Minibinder variants against leucyl/phenylalanyl-tRNA--protein transferase

The binder covers a surface of this Alphaproteobacteria transferase made of two helical patches and a stretch of strands. One patch is largely hydrophobic, the other mixes nonpolar side chains with lysines, and the strands hold polar groups beside hydrophobic ones.

Target sequence: MLGIFPMSDSRNSEKTYFVNPEQRGVIPIKEFHVSKSLLRLIRKRPFKITLNNAFPEVIKSCATINRTDTWINNEIETLFVQLNKQHYAHSIECWKDDKLVGGIYGIAIGGVYFAESMFSSVSNASKIALVNLVARLWKTGFQLLDVQFLNDHLIQFGAYQIKKTDFKQKLEIAMKIKANLYSIGSTDEDFFDCLSEFLQTNTEMS

Starting binder sequence: MSEEEKYKKEIKKLIKKVVKKLGFDEDSEIIVIIIGKNGDWIFALVEIKDYKKGKKKVVYALVDLPENEVIINQ

Computed backbone of the complex, before any changes:
Amino acid sequence: MLGIFPMSDSRNSEKTYFVNPEQRGVIPIKEFHVSKSLLRLIRKRPFKITLNNAFPEVIKSCATINRTDTWINNEIETLFVQLNKQHYAHSIECWKDDKLVGGIYGIAIGGVYFAESMFSSVSNASKIALVNLVARLWKTGFQLLDVQFLNDHLIQFGAYQIKKTDFKQKLEIAMKIKANLYSIGSTDEDFFDCLSEFLQTNTEMS
Amino acid sequence: MSEEEKYKKEIKKLIKKVVKKLGFDEDSEIIVIIIGKNGDWIFALVEIKDYKKGKKKVVYALVDLPENEVIINQ
């Protein structure tokens, strides 16, 4: 099953190639979907969660483990690490037995988070990183979560495509918001409390 | 000139229009790394260096070349 619309590059071509012109993938924050099976996993607290504790390791892992991110090279890693030092790039880490087993990183500007990549070296670690990110974005007042491209993995969370013009309008509104990922505590317990509140507030009990 | 180099040249022009608002002199070095493209959208990392003042900054740029627009972090 392909998550990309087929497109012919000639009138007589039977070939299909992947194109996604003028569409932007977004993840709903308040309407973020968490399946019953993921909810049960979250409640077991399988991983410790941190914010910005290992940004260089997160982006390196995305470059080496996630084969769809071959665009990430040493020069790009260096620039993203500089953005992290400038307080614009942020990572959420998942730890098991003191090993980094999953994470997500992206750029925070105003009330927008641009998710760039995520990785998982054990089952569900990237899903747990994503859920913790969304709950934190919700609690700290972010209005837009951009994921560049929609793929089948993200549809399970309620991700959808919007037109370029609608994206620009949402972006302009969200850029006026002064949201800060550090406006709440960032210990593992703070992450658990934030996620628990998010799920109680935004997820139905059935 | 490759299509990527054409895009980098155009992105540099757009960044130069706003470089002073970012706190840099007009003769600052601008280095553009394109990290993705989706339709008309270009995603780039831009390094700006001012050797006279010993300062540098990296910006994340979301670029709409047909509209001659750039969205950057500040």
């Amino acid at each position: 099953m392909l998550g990309i619309f087929p497109m012919s590059d000639s009138r007589n071509s039977e070939k299909t190639y992947f194109v996604n012109p003028e569409q932007r993938g977004v993840i709903p924050i308040k309407e973020f979907h968490v399946s019953k099976s993921l909810l049960r996993l979250i409640r077991k607290r399988p991983f410790k969660i941190t914010l910005n504790n290992a940004f260089p390791e997160v982006i390196k892992s995305c470059a080496t483990i996630n084969r769809t991110d071959t665009w990430i090279n040493n020069e790009i890693e260096t620039l993203f690490v500089q953005l992290n030092k400038q307080h614009y790039a942020h990572s959420i880490e998942c730890w098991k037995d003191d090993k980094l087993v999953g994470g997500i990183y992206g750029i925070a500007i105003g009330g927008v988070y641009f998710a760039e990549s995520m990785f998982s070296s054990v089952s569900n670690a990237s899903k747990i990183a994503l859920v913790n990110l969304v709950a934190r974005l919700w609690k700290t007042g972010f209005q837009l979560l951009d994921v560049q491209f929609l793929n089948d993995h993200l549809i399970q969370f309620g991700a959808y495509q919007i037109k370029k013009t609608d994206f620009k309008q949402k972006l302009e509104i969200a850029m006026k918001i002064k949201a800060n990922l550090y406006s709440i505590g960032s210990t593992d317990e703070d992450f658990f409390d934030c996620l628990s509140e998010f799920l109680q507030t935004n997820t139905e009990m059935s | 000139m490759s299509e990527e180099e054409k895009y980098k040249k155009e992105i540099k022009k757009l960044i130069k229009k706003v470089v002073k608002k970012l706190g840099f002199d007009e003769d600052s070095e601008i280095i553009v790394i394109i990290i993705g493209k989706n339709g008309d959208w270009i995603f780039a990392l831009v390094e700006i260096k001012d050797y006279k003042k010993g300062k540098k900054k990296v910006v994340y740029a979301l670029v709409d070349l047909p509209e001659n627009e750039v969205i950057i972090n500040q």

At the start, binder I33, I35 and L45 cover the first patch, around target I76, L79 and F80. Binder W41, D64 and I71 meet the second, from target K164 to M175, while binder F43 and Y60 face the strands. All structures are computed rather than measured, as is each mutation's effect, which is inferred from the predicted interface.

Variant 1. With I33H, predicted affinity rises sharply over the starting design. The isoleucine on the binder's first strand lies against target E75 and L79, and histidine keeps both while also reaching I76. A partly polar ring may suit this boundary between an acid and a hydrophobic patch. The gain comes even though binder E47 now sits near the like charge of target E75. I33H is carried forward.

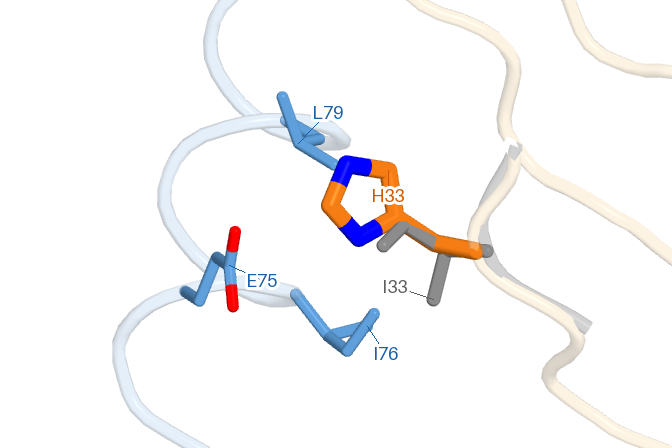
I33H beside target E75, I76 and L79, with the old side chain gray, the new one orange and target residues blue. Dashes in these pictures mark polar contacts in a single prediction; only those that persist from model to model count as bonds in the text.

Variant 2. F43Q and L62D together come out far behind the running best in the prediction. On the second strand, binder F43 touches target I4, R24 and Q148, whereas glutamine keeps only Q148. On the third, binder position 62 trades packing against target F114 for a salt bridge with R24. Binder Y60 also loses its hydrogen bond and packing with target E116. Lost nonpolar contact may outweigh the new charge pair, but neither mutation can be blamed alone.

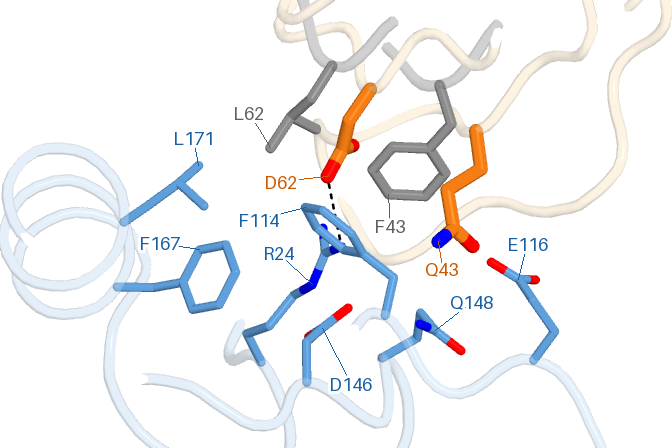
F43Q and L62D among target R24, F114, E116 and Q148.

Variant 3. Pairing D40G with F43I makes predicted binding stronger. Binder D40, in a loop, forms a salt bridge with target K164 but lies near the acidic E22. Glycine removes that likely repulsion and hydrogen-bonds to K164 through its backbone. Binder I43 only grazes target R24, and binder W41 gains contact with target L171. The two effects are not separated, and both mutations enter the running best.

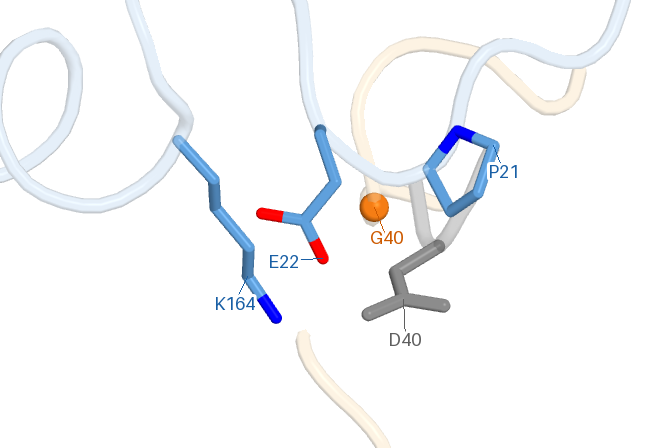
D40G with target P21, E22 and K164.

Variant 4. Predicted affinity falls steeply with I34W. Binder I34, on the first strand, has no consistent target contact, and the variant cannot be placed on the target reliably, so contacts offer no explanation. The bulky ring may disturb the binder's own packing.

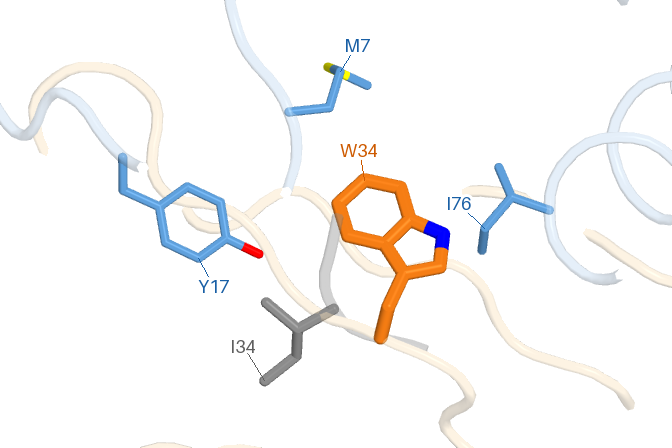
I34W laid onto the earlier design's pose, with target M7, Y17 and I76.

Variant 5. N73V gives much weaker predicted binding. The asparagine, in the binder's terminal loop, rests against target Y88 and I109. Valine keeps I109 and reaches target M175 but leaves Y88, while binder W41 parts from target L171. The new hydrophobic contact apparently does not repay these losses.

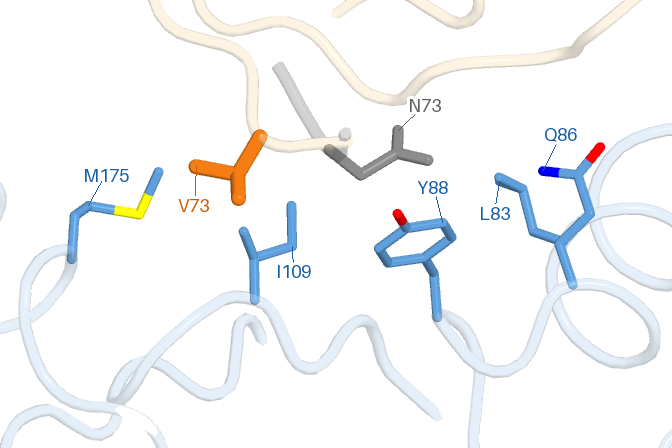
N73V near target Y88, I109 and M175.

Variant 6. N73F comes out behind in the prediction. The ring spreads over target I109, F114, L171 and M175, but it too gives up Y88. Binder W41 and I71 both lose target L171, suggesting that phenylalanine competes for surface the binder already covers.

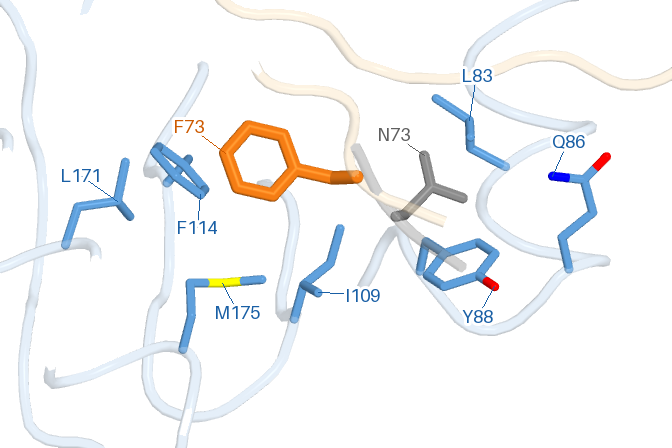
N73F with target Y88, I109, F114, L171 and M175.

Variant 7. With N73M, predicted affinity falls. The flexible side chain touches target I109, F114 and M175, and binder N38 gains a hydrogen bond to target Q148. All three hydrophobic replacements lose target Y88 and the contact between binder W41 and target L171, so the small, polar asparagine may seat this end of the binder better. N73 stays.

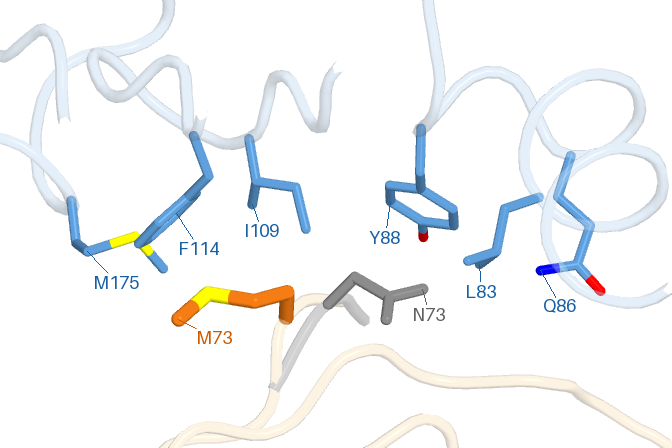
N73M beside target Y88, I109, F114 and M175.

Variant 8. Combining N38H with I43F leaves predicted binding far weaker. Histidine on the first strand keeps the asparagine's backbone hydrogen bond to target R24 and its contacts with Q148 and F149, and adds packing against R24. The restored phenylalanine also leans on R24 and Q148, so the two rings may crowd this polar spot. Elsewhere, binder W41 exchanges target F167 for K164, and binder H33 gains a hydrogen bond to target E75. Neither mutation is kept.

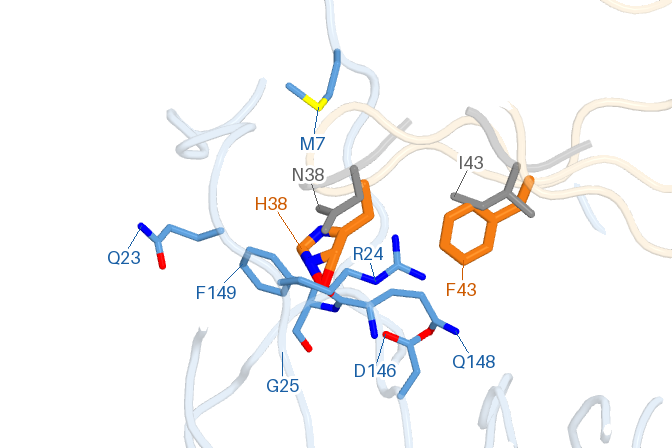
N38H and I43F around target R24, Q148 and F149.

Variant 9. I43K comes out ahead in the prediction. Where isoleucine merely brushes target R24, lysine lies along target E116, forms a salt bridge with it and hydrogen-bonds to Q148. A long side chain with a positive tip seems to suit these polar partners, although binder Y60 stops packing against E116 and keeps only its hydrogen bond there. K43 joins the running best.

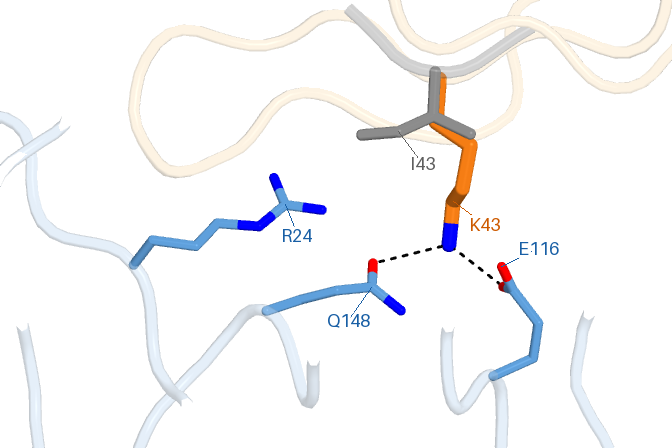
I43K with target R24, E116 and Q148.

Variant 10. Predicted affinity falls when N38H is paired with Y60S. Histidine makes the same contacts as asparagine. Serine, on the third strand, retains target I107 but loses the tyrosine's packing against F114 and its hydrogen bond to E116. Binder D64 also loses its salt bridge to target K168. The contacts point toward Y60S, though this variant does not isolate it.

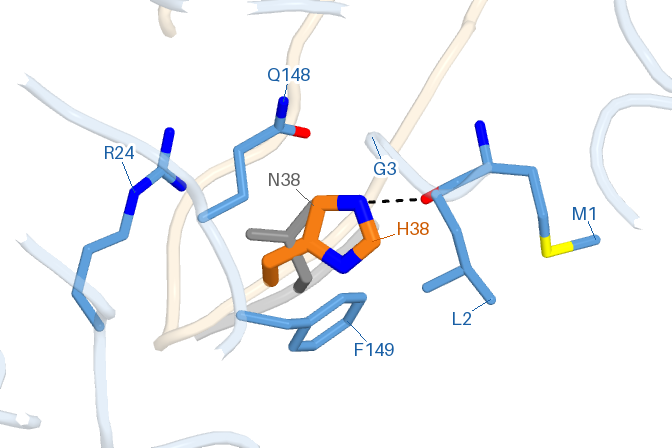
N38H near target R24, Q148 and F149.

Variant 11. D64W weakens predicted binding. The aspartate on the third strand pairs with both target K164 and K168, whereas tryptophan simply rests against target E22 and K164. Binder G40 loses its backbone hydrogen bond to K164, and binder W41 loses contact with K168. An acid probably complements these lysines better than a large neutral ring does.

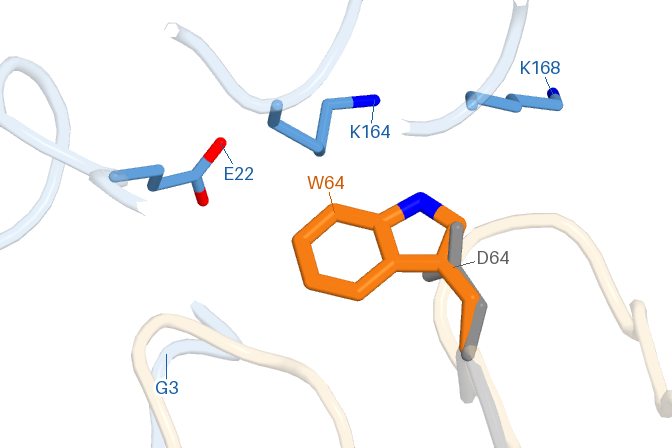
D64W with target E22, K164 and K168.

Variant 12. I72V leaves predicted affinity about level. Both side chains, on the binder's fourth strand, only skim target I109, so trimming one carbon changes little at the interface. The running best keeps I72.

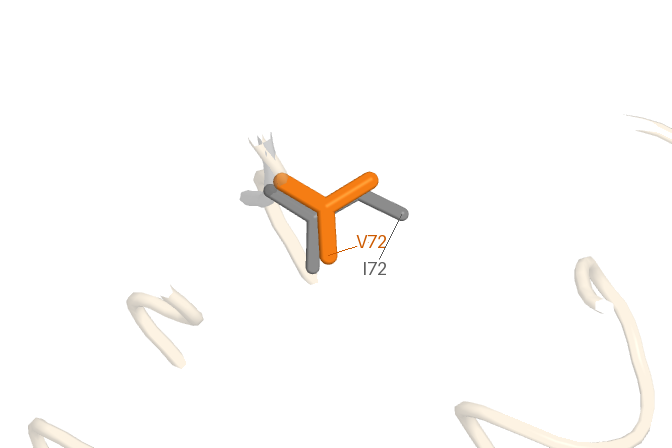
I72V, with no target residue close enough to be drawn.

Variant 13. Y60M lands far behind in the prediction. Methionine preserves contact with target I107 and F114 and adds I109, but cannot replace the hydroxyl's hydrogen bond to E116. The bridge from binder D64 to target K168 also goes. Taken with the serine variant, this suggests that the site favors a ring that both packs and delivers a hydroxyl to E116.

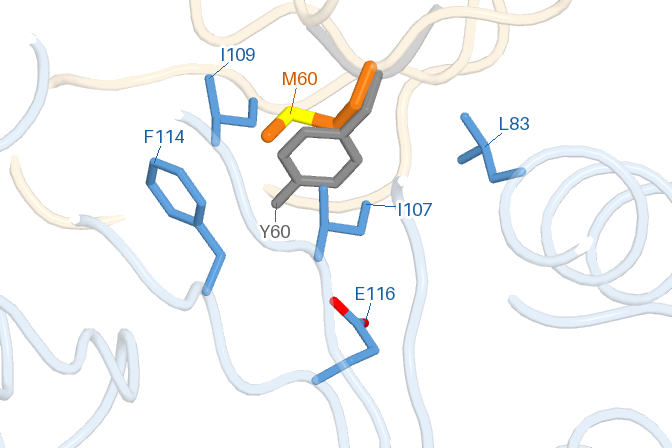
Y60M among target I107, I109, F114 and E116.

Variant 14. With V59K, predicted binding is stronger. Valine and lysine alike make only glancing contact with target L83 from the third strand. Binder K57 gains contact with target Q86, while binder D64 loses its bridge to target K168 and binder Q74 its backbone hydrogen bond to target Y88. These changes do not readily explain the gain. V59K is carried forward.

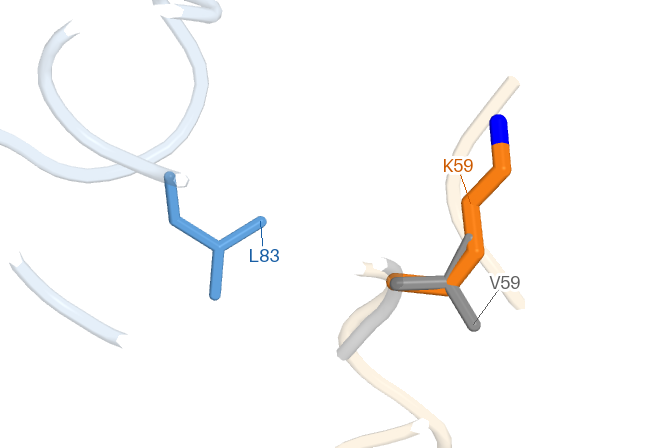
V59K beside target L83.

Variant 15. Predicted affinity falls sharply with L45F. Leucine on the second strand sits against target I76, L79 and F80. Phenylalanine adds L83, but the binder shifts. Its H33 gives up packing with target E75 and I76 while gaining a hydrogen bond to E75, and its I35 leaves target W71. The ring is probably too large for the original fit.

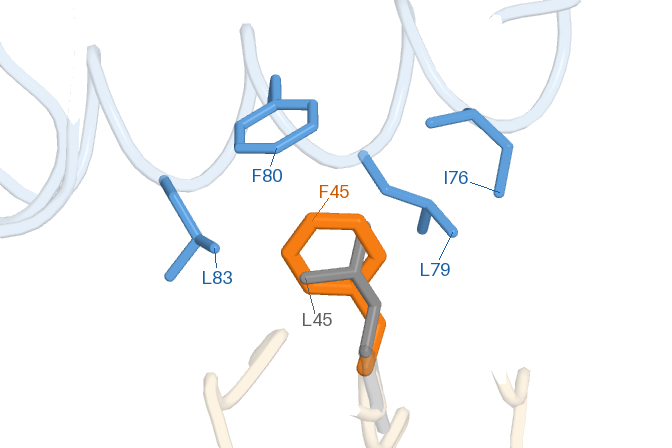
L45F with target I76, L79, F80 and L83.

Variant 16. N38H alone leaves predicted binding essentially unchanged. Histidine retains the backbone hydrogen bond to target R24 and the contacts with Q148 and F149. The pose moves, with binder Y60 regaining packing against target E116 and binder W41 losing target L171. This suggests that the setbacks in variants 8 and 10 depend on the accompanying mutations, although the backgrounds differ. N38 stays.

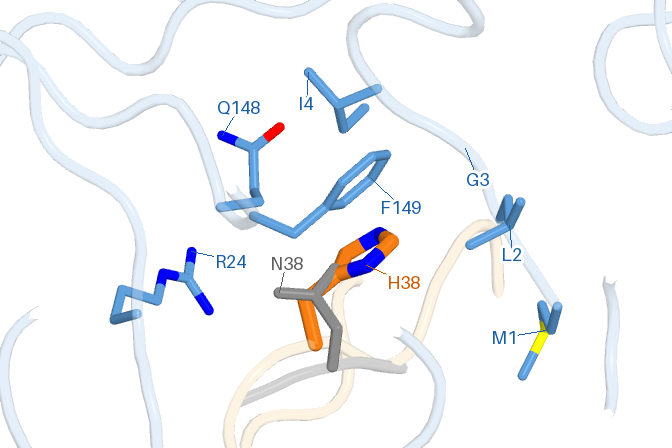
N38H alongside target R24, Q148 and F149.

The overall best is variant 14, which carries I33H, D40G, F43K and V59K relative to the start. Its predicted binding is far stronger than the starting design's, and its interface is modelled with confidence.

Final binder sequence: MSEEEKYKKEIKKLIKKVVKKLGFDEDSEIIVHIIGKNGGWIKALVEIKDYKKGKKKVKYALVDLPENEVIINQ

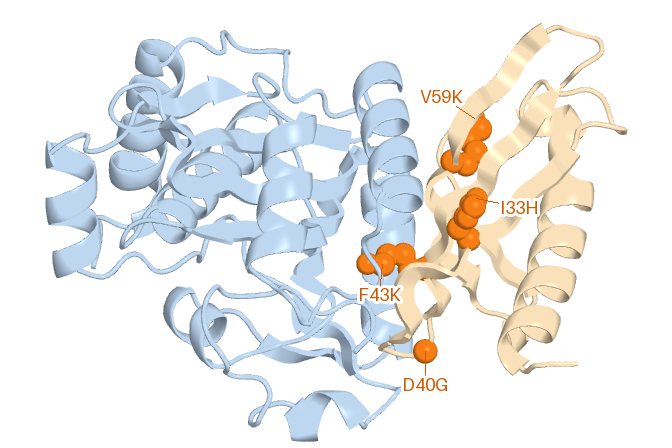
The whole final complex, with the target pale blue, the binder pale orange and side chains that differ from the start as orange spheres.

Against the target's hydrophobic helical patch, the predictions favor histidine at binder position 33 and leucine at 45, with the unvaried I35 and V58 alongside. Over the strands, they favor lysine at 43 and tyrosine at 60, both engaging target E116. At the lysine-bearing patch, they favor aspartate at 64, while binder W41 and I71 supply nonpolar contact. Asparagine is preferred at 73, against target Y88. Glycine at 40 is supported only as part of a pair, and lysine at 59 helps for unclear reasons. The predictions disfavor large rings at binder positions 34, 45 and 64, hydrophobic replacements at 73, and loss of the tyrosine at 60, even when the new side chain touches more of the target.